Shaping a nanobody against a bacterial mRNA interferase

This site on a bacterial mRNA interferase mixes greasy side chains with hydroxyl groups and positive charges. A binder must cover the greasy parts without stripping water from polar groups it cannot pair with. Every structure and outcome here reflects how a prediction model sees the interface, and none is a laboratory measurement.

Target: MTKHSIIIPKRGEIWWINFDPSIGGEIKKTRPAVIVSNNVANKALNRIQVIPLTSVVKNVYPAECLIIIQNKHSKAMADQLTTISKLRLSTRIGTVTAHEMDEIGRIIRLQLGM

Starting nanobody: EVQLVESGGGLVQAGESLRLSCAASGSTAIIEGMGWYRQPPGKQREGVAAIDEEFATLYAESVKGRFAISKANAKNTVYLQMNSLRPEDTAVYYCKVEVKGDDYWGQGTQVTVSS

Predicted starting complex, target first:
Amino acid sequence: MTKHSIIIPKRGEIWWINFDPSIGGEIKKTRPAVIVSNNVANKALNRIQVIPLTSVVKNVYPAECLIIIQNKHSKAMADQLTTISKLRLSTRIGTVTAHEMDEIGRIIRLQLGM
Amino acid sequence: EVQLVESGGGLVQAGESLRLSCAASGSTAIIEGMGWYRQPPGKQREGVAAIDEEFATLYAESVKGRFAISKANAKNTVYLQMNSLRPEDTAVYYCKVEVKGDDYWGQGTQVTVSS
Repeated sequence: MTKHSIIIPKRGEIWWINFDPSIGGEIKKTRPAVIVSNNVANKALNRIQVIPLTSVVKNVYPAECLIIIQNKHSKAMADQLTTISKLRLSTRIGTVTAHEMDEIGRIIRLQLGM
Repeated sequence: EVQLVESGGGLVQAGESLRLSCAASGSTAIIEGMGWYRQPPGKQREGVAAIDEEFATLYAESVKGRFAISKANAKNTVYLQMNSLRPEDTAVYYCKVEVKGDDYWGQGTQVTVSS
């Protein structure tokens, strides 16, 4: 019986990311995040790019945008764009809408000066 | 310094319910978030449900609609109501609290769902 080694995360999916157990001790939190890397890369590589989400939505800076997860607002933060190993993915929470993914793309380009 | 005490696990039949609780004590720092994770047999620990200081909730897709997280701030206690249990919900369930950017974990409580 194969373990769940065939998980191929897709762009726009929202996953819990488990930084415990971290290698190097950089981040000690579990956080939801949106997968933003393209699906060719997501299939081919052992690592992906993600944007963390927070339920703290009061102030939305230019490189941030709101999305809705499970009927609640969450804030995507492009300044926290990061690369993680697929091994840090825990469980799938949901998927953003196409409009939300376009908005996430916009804030990423803004944050990166594009 | 944060102490977590979990309770409410056990053996149940498929379709039944359990309620887990986890009480946090031992720190004066503000608890930023609380949640439940589980480790099924032979698998990595996975997120189940979380609730933040403003009572916003988040669920894994596999449990949404069946499980409900809640908390009582006066008691620093988080609960997980697990309804319509299935054999695949069998796991050790851990509570977690976040204090000042660090995660603290309970000892775990076994939930076993027989068919």

Numbering runs sequentially along each chain, not by an antibody scheme. All swaps are in the nanobody, and the best design so far serves as the parent sequence. The model cannot place the starting nanobody reliably, so its contacts are unknown.

The first design, E32N/Y59Q, puts neutral amides in place of an acid in the CDR1 loop and a ring in CDR2. It is less likely to bind, by the model, and its position stays uncertain.

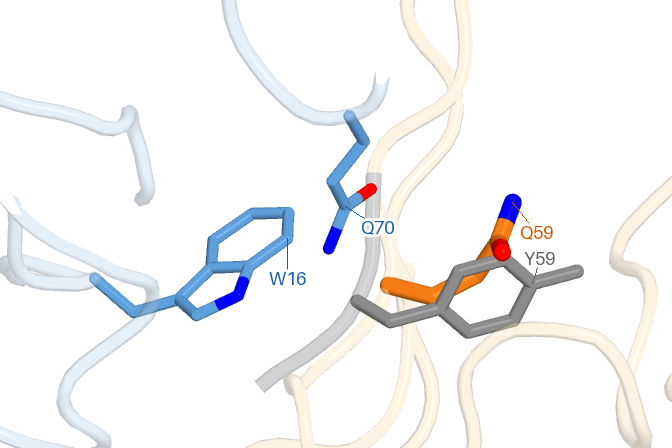
Y59Q with target Trp16 and Gln70, showing the old side chain in gray, the new in orange and target residues in blue. Here and below, any dashes link polar atoms that lie close in one sampled model; the text follows the consensus of the predictions, so the two can differ.

A50L/L58E/Y59R enlarges one CDR2 side chain and charges two others. Predicted binding becomes less likely, with no dependable structure to explain why.

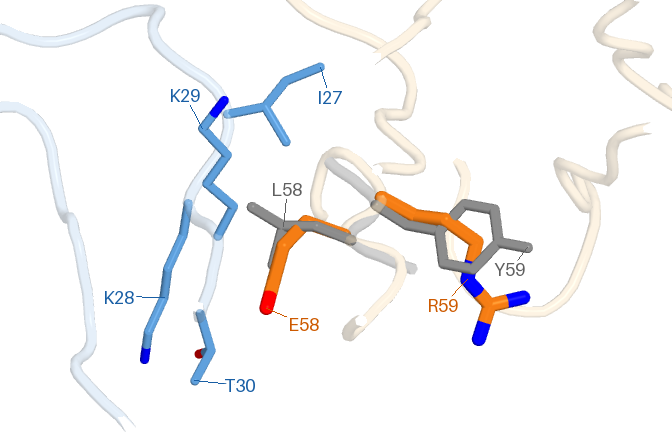
L58E/Y59R with target Ile27, Lys28, Lys29 and Thr30, the old binder overlaid on the new pose.

E32D/E98Y shortens the CDR1 acid and replaces one in CDR3 with a ring. The model finds binding less likely and still cannot settle on a placement.

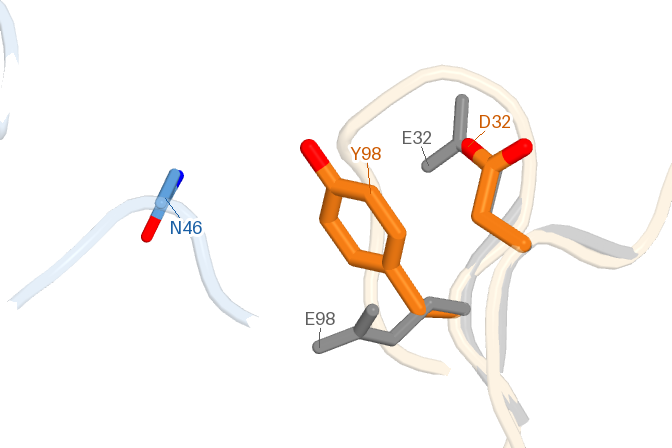
E32D/E98Y with target Asn46, the old binder overlaid on the new pose.

Y59N/G101Q introduces amides into CDR2 and CDR3. By the model, this design is less likely to bind, and its contacts remain unknown.

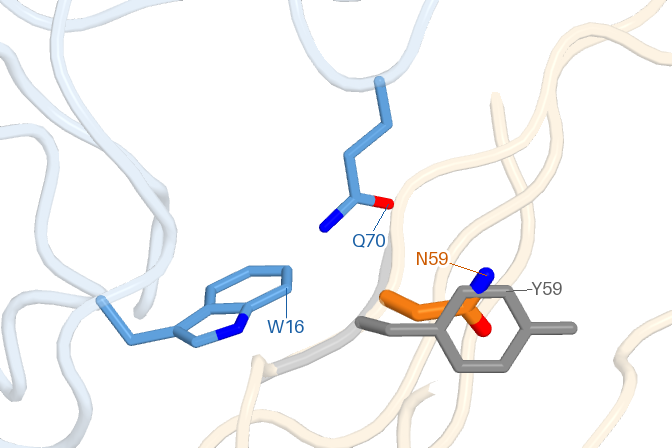
Y59N with target Trp16 and Gln70.

In CDR2, L58I/Y59G moves a branch nearer the backbone and removes the neighboring ring. The computed chance of binding falls, and no reliable pose emerges.

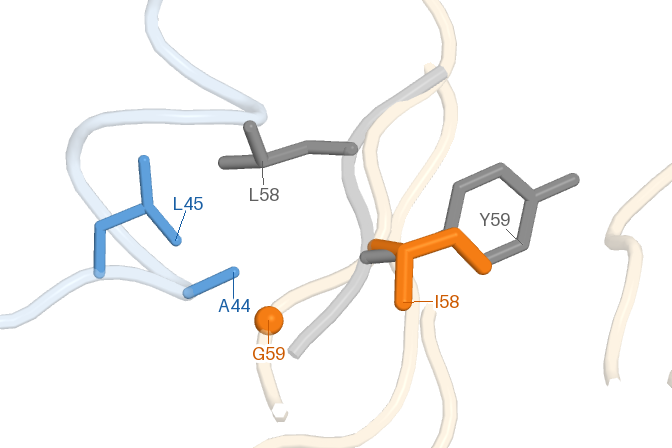
L58I/Y59G with target Ala44 and Leu45, the old binder overlaid on the new pose.

Y59P/D102R constrains the CDR2 backbone and reverses a CDR3 charge. The model rates it less likely to bind and leaves its orientation unresolved.

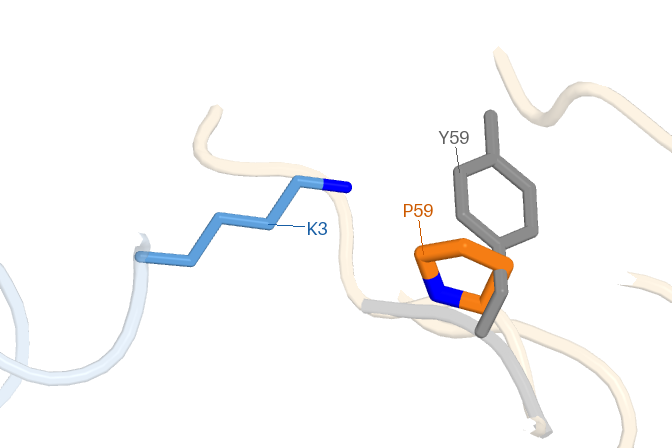
Y59P with target Lys3, the old binder overlaid on the new pose.

E53T/G101S puts small hydroxyl side chains in place of a CDR2 acid and a CDR3 glycine. This design is more likely to bind, by the model, and becomes the parent sequence. The nanobody now has a defined position, though neither new residue holds a steady contact. The benefit may be indirect, perhaps through loop shape.

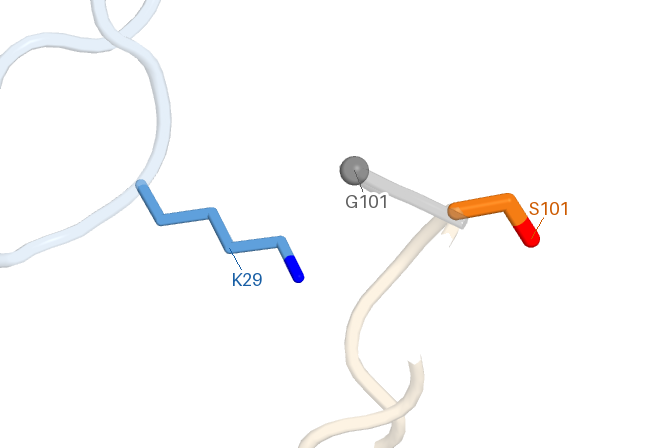
G101S with target Lys29.

T57S/L58F changes two CDR2 residues: Thr57, whose backbone hydrogen-bonds to target Lys72, and Leu58, which rests against target Trp16, Pro32, Gln70 and Ile93. Binding is less likely in the prediction, and the defined pose disappears. A rigid ring may fit poorly where leucine sat, though the serine could contribute.

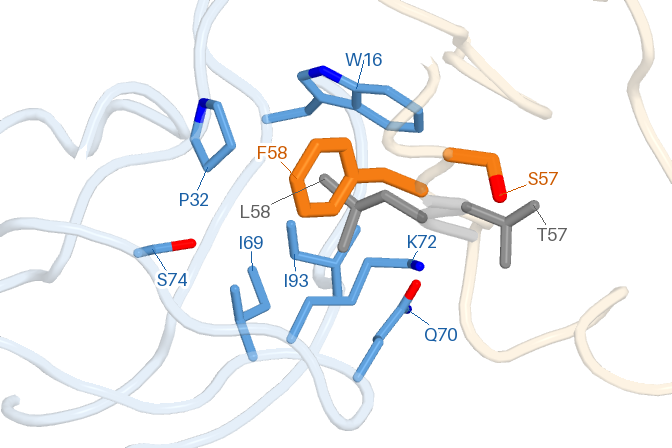
T57S/L58F with target Trp16, Pro32, Ile69, Gln70, Lys72, Ser74 and Ile93.

L58V/D102E shortens that same leucine and lengthens CDR3 Asp102, which only grazes target Lys29. The model judges it far less likely to bind and cannot place it. Designs with a larger and a smaller residue at binder position 58 have both suffered, suggesting that shape matters as well as greasiness.

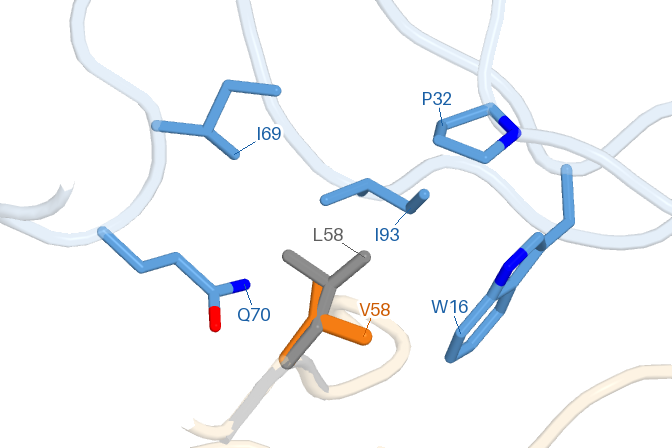
L58V with target Trp16, Pro32, Ile69, Gln70 and Ile93, the variant overlaid on the earlier pose.

G33R/T57A/D102G gives a long side chain to CDR1 Gly33, which has no steady contact, and trims binder Thr57 and Asp102, beside target Lys72 and Lys29 respectively. By the model it is far more likely to bind, and all three swaps carry forward. Binder Arg33 lies against target Thr30, Ala57 keeps the backbone bond, and Gly102 has no steady partner. Binder Glu54 gains hydrogen bonds to target Thr54 and Ser55, while binder Leu58 leaves target Pro32 and Ile93, and binder Glu46 leaves target Thr91. The new polar network plausibly outweighs the lost packing, but no single swap can be credited.

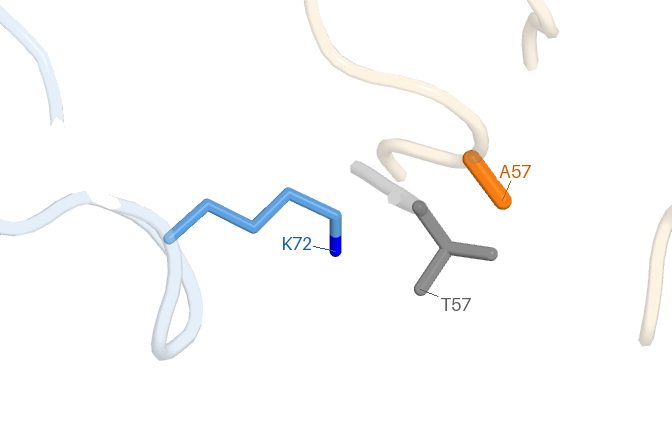
T57A with target Lys72.

A50D/L58I alters CDR2 Ala50, which sits against target Trp16, and Leu58, now touching target Trp16, Ile69 and Gln70. Modelled binding is less likely. The aspartate hardly reaches the tryptophan, and the isoleucine trades target Ile69 and Gln70 for Ile93. Binder Glu98 gains a salt bridge to target Arg31, but binder Arg33 moves near that same positive charge, and binder Glu54 loses hydrogen bonds. An acid probably suits the face of an aromatic ring poorly.

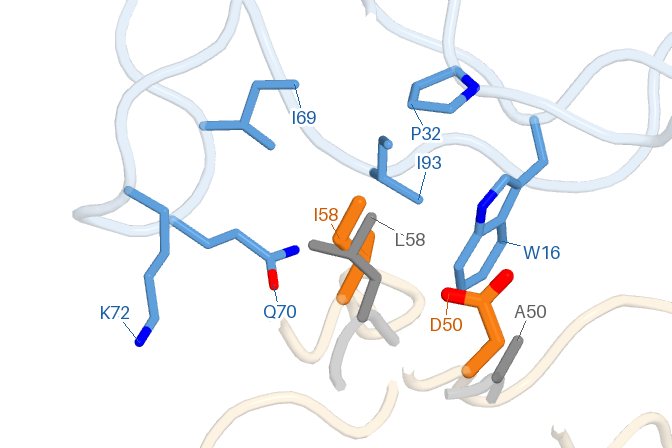
A50D/L58I with target Trp16, Pro32, Ile69, Gln70, Lys72 and Ile93.

K96L/D103G removes two CDR3 charges: Lys96 hydrogen-bonds to target Thr30, and Asp103 sits near the like-charged target Asp20. The design is less likely to bind, according to the model. The pose shifts, with the leucine brushing target Ile27 and Thr30 and the glycine bonding backbone to backbone with target Lys28. Despite other new contacts, binder Arg33 loses its packing and Glu54 loses hydrogen bonds, which may cost more than removing the repulsion saves.

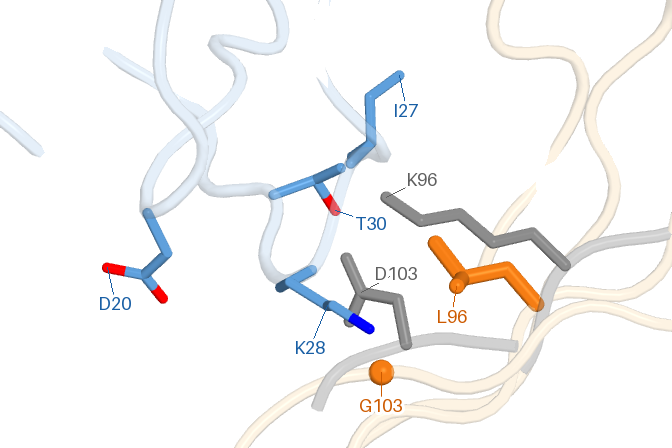
K96L/D103G with target Asp20, Ile27, Lys28 and Thr30.

E54N/F55T replaces two well-connected CDR2 residues. Glu54 pairs with target Arg31 and hydrogen-bonds to target Thr54 and Ser55, while Phe55 nestles among target Pro32, Leu53, Thr54, Ser55, Ile69 and Ser74. The predicted likelihood of binding drops sharply. The asparagine only skims target Ser55, and the threonine finds no steady contact. New hydrogen bonds from binder Arg33 and Asp52 apparently cannot replace the acid's reach and the ring's broad surface.

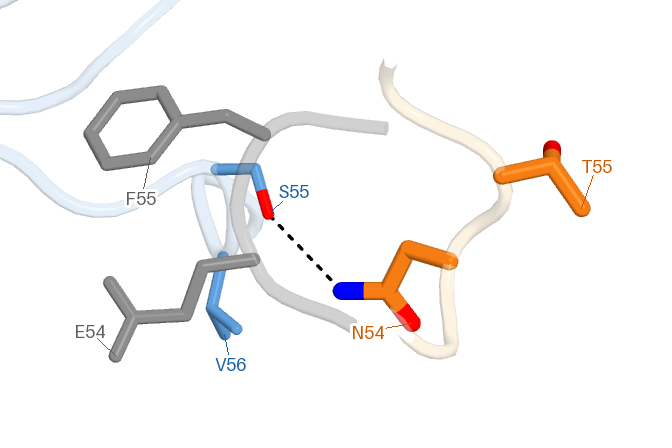
E54N/F55T with target Ser55 and Val56, the old binder overlaid on the new pose.

R33I/E54D/Y59F changes the arginine against target Thr30, shortens the glutamate bonded to target Thr54 and Ser55, and takes the hydroxyl from binder Tyr59, whose backbone bonds to target Gln70. Binding is far less likely, by the model, and no trustworthy pose remains. Aspartate keeps the charge but may fall short of its partners, though either other swap could be responsible.

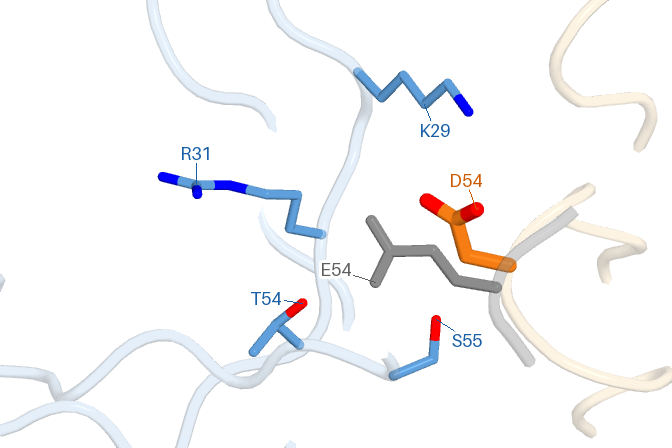
E54D with target Lys29, Arg31, Thr54 and Ser55.

R33L/A50Y/S101V places greasier side chains at binder Arg33 and Ala50, which touch target Thr30 and Trp16 respectively, and at Ser101, which has no steady partner. The model considers it less likely to bind. The tyrosine reaches both target residues, but the leucine scarcely meets Thr30 and the valine adds no contact. Binder Glu54 loses its bond to the backbone of target Ser55, so the added bulk may disturb the fit nearby.

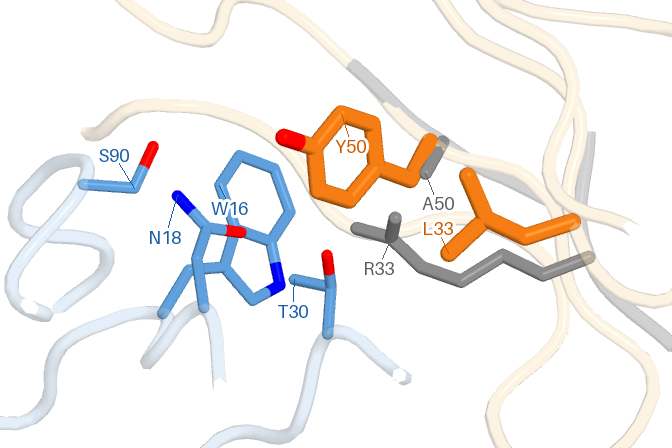
R33L/A50Y with target Trp16, Asn18, Thr30 and Ser90.

R33H/F55G/A57Q shortens the arginine on target Thr30, removes the ring lying by target Pro32 and Ile69, and enlarges the alanine whose backbone bonds to target Lys72. It is far less likely to bind in the model, which can no longer position it. Loss of the ring's packing is a plausible cause, as with E54N/F55T, but neither design isolates it.

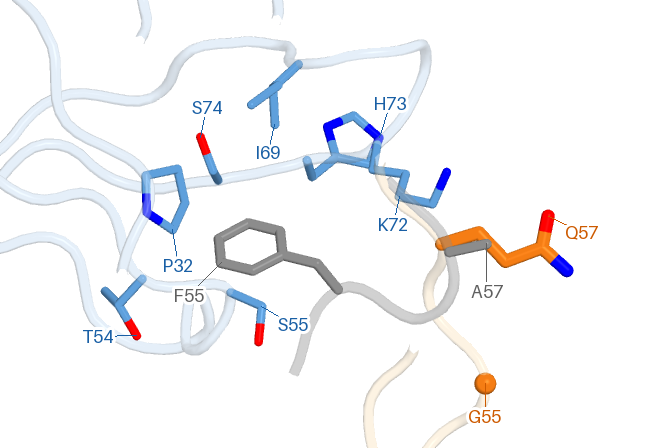
F55G/A57Q with target Pro32, Thr54, Ser55, Ile69, Lys72, His73 and Ser74, the variant overlaid on the earlier pose.

I30G/A56G strips the side chains from CDR1 Ile30, which has no steady contact, and CDR2 Ala56, which grazes target Lys72. By the model, binding is more likely, and both swaps are kept. Neither glycine holds a steady contact, but the backbone bond to target Lys72 passes from binder Ala57 to Phe55, and binder Leu58 now rests against that lysine. Binder Glu54 adds a hydrogen bond to target Ser55. Glycine's backbone freedom may let CDR2 settle more closely.

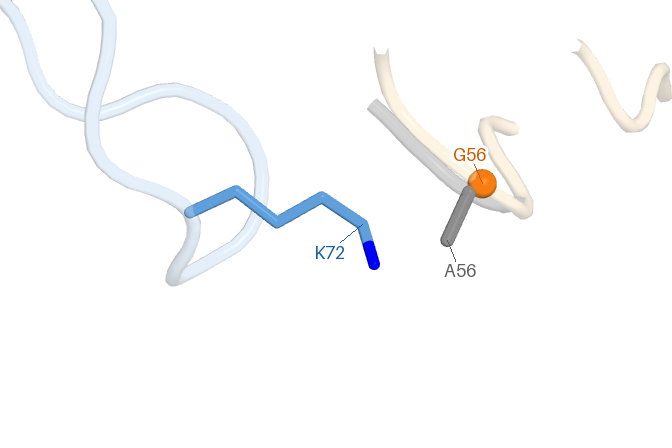
A56G with target Lys72.

That design is the best overall. It carries I30G/G33R/E53T/A56G/T57A/G101S/D102G and is far more likely to bind than the start, by the model, with a confidently predicted interface.

Final nanobody: EVQLVESGGGLVQAGESLRLSCAASGSTAGIERMGWYRQPPGKQREGVAAIDTEFGALYAESVKGRFAISKANAKNTVYLQMNSLRPEDTAVYYCKVEVKSGDYWGQGTQVTVSS

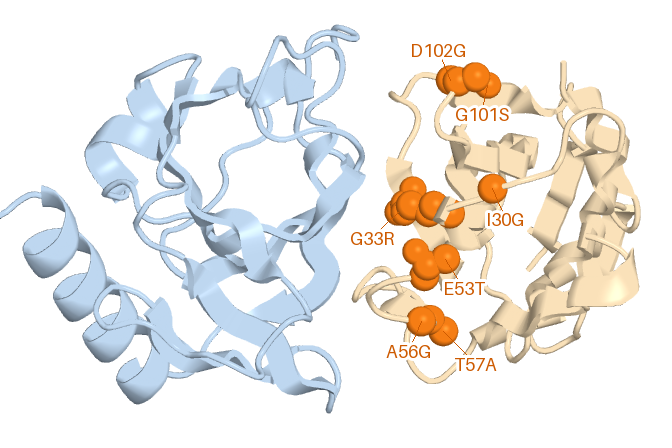
The final complex, with the target in pale blue, the binder in pale orange and side chains that differ from the start as orange spheres.

The predictions favor an interface centered on CDR2. Binder position 54 appears to need glutamate's reach toward target Thr54 and Ser55, and position 55 a broad ring for the patch around target Pro32, Leu53 and Ile69. Leucine at binder position 58 and a small alanine at 50 cover target Trp16, while the backbones of binder Phe55 and Tyr59 bond to target Lys72 and Gln70.

Around that core, binder Arg33 and Glu98 meet target Thr30, binder Glu32 pairs with target Lys29, and framework Glu61 pairs with target Arg92. Framework Gly47 and Lys64 add contacts, though no framework position was varied. Small residues are favored at binder positions 30, 56, 57, 101 and 102.

The model disfavors designs that shorten binder Arg33 or Glu54, remove the Phe55 ring, reshape Leu58, or add charge or bulk at Ala50. Because every design combines swaps, these preferences are inferences, but new contacts repeatedly fail to compensate when the hydrogen bonds of binder Glu54 are lost.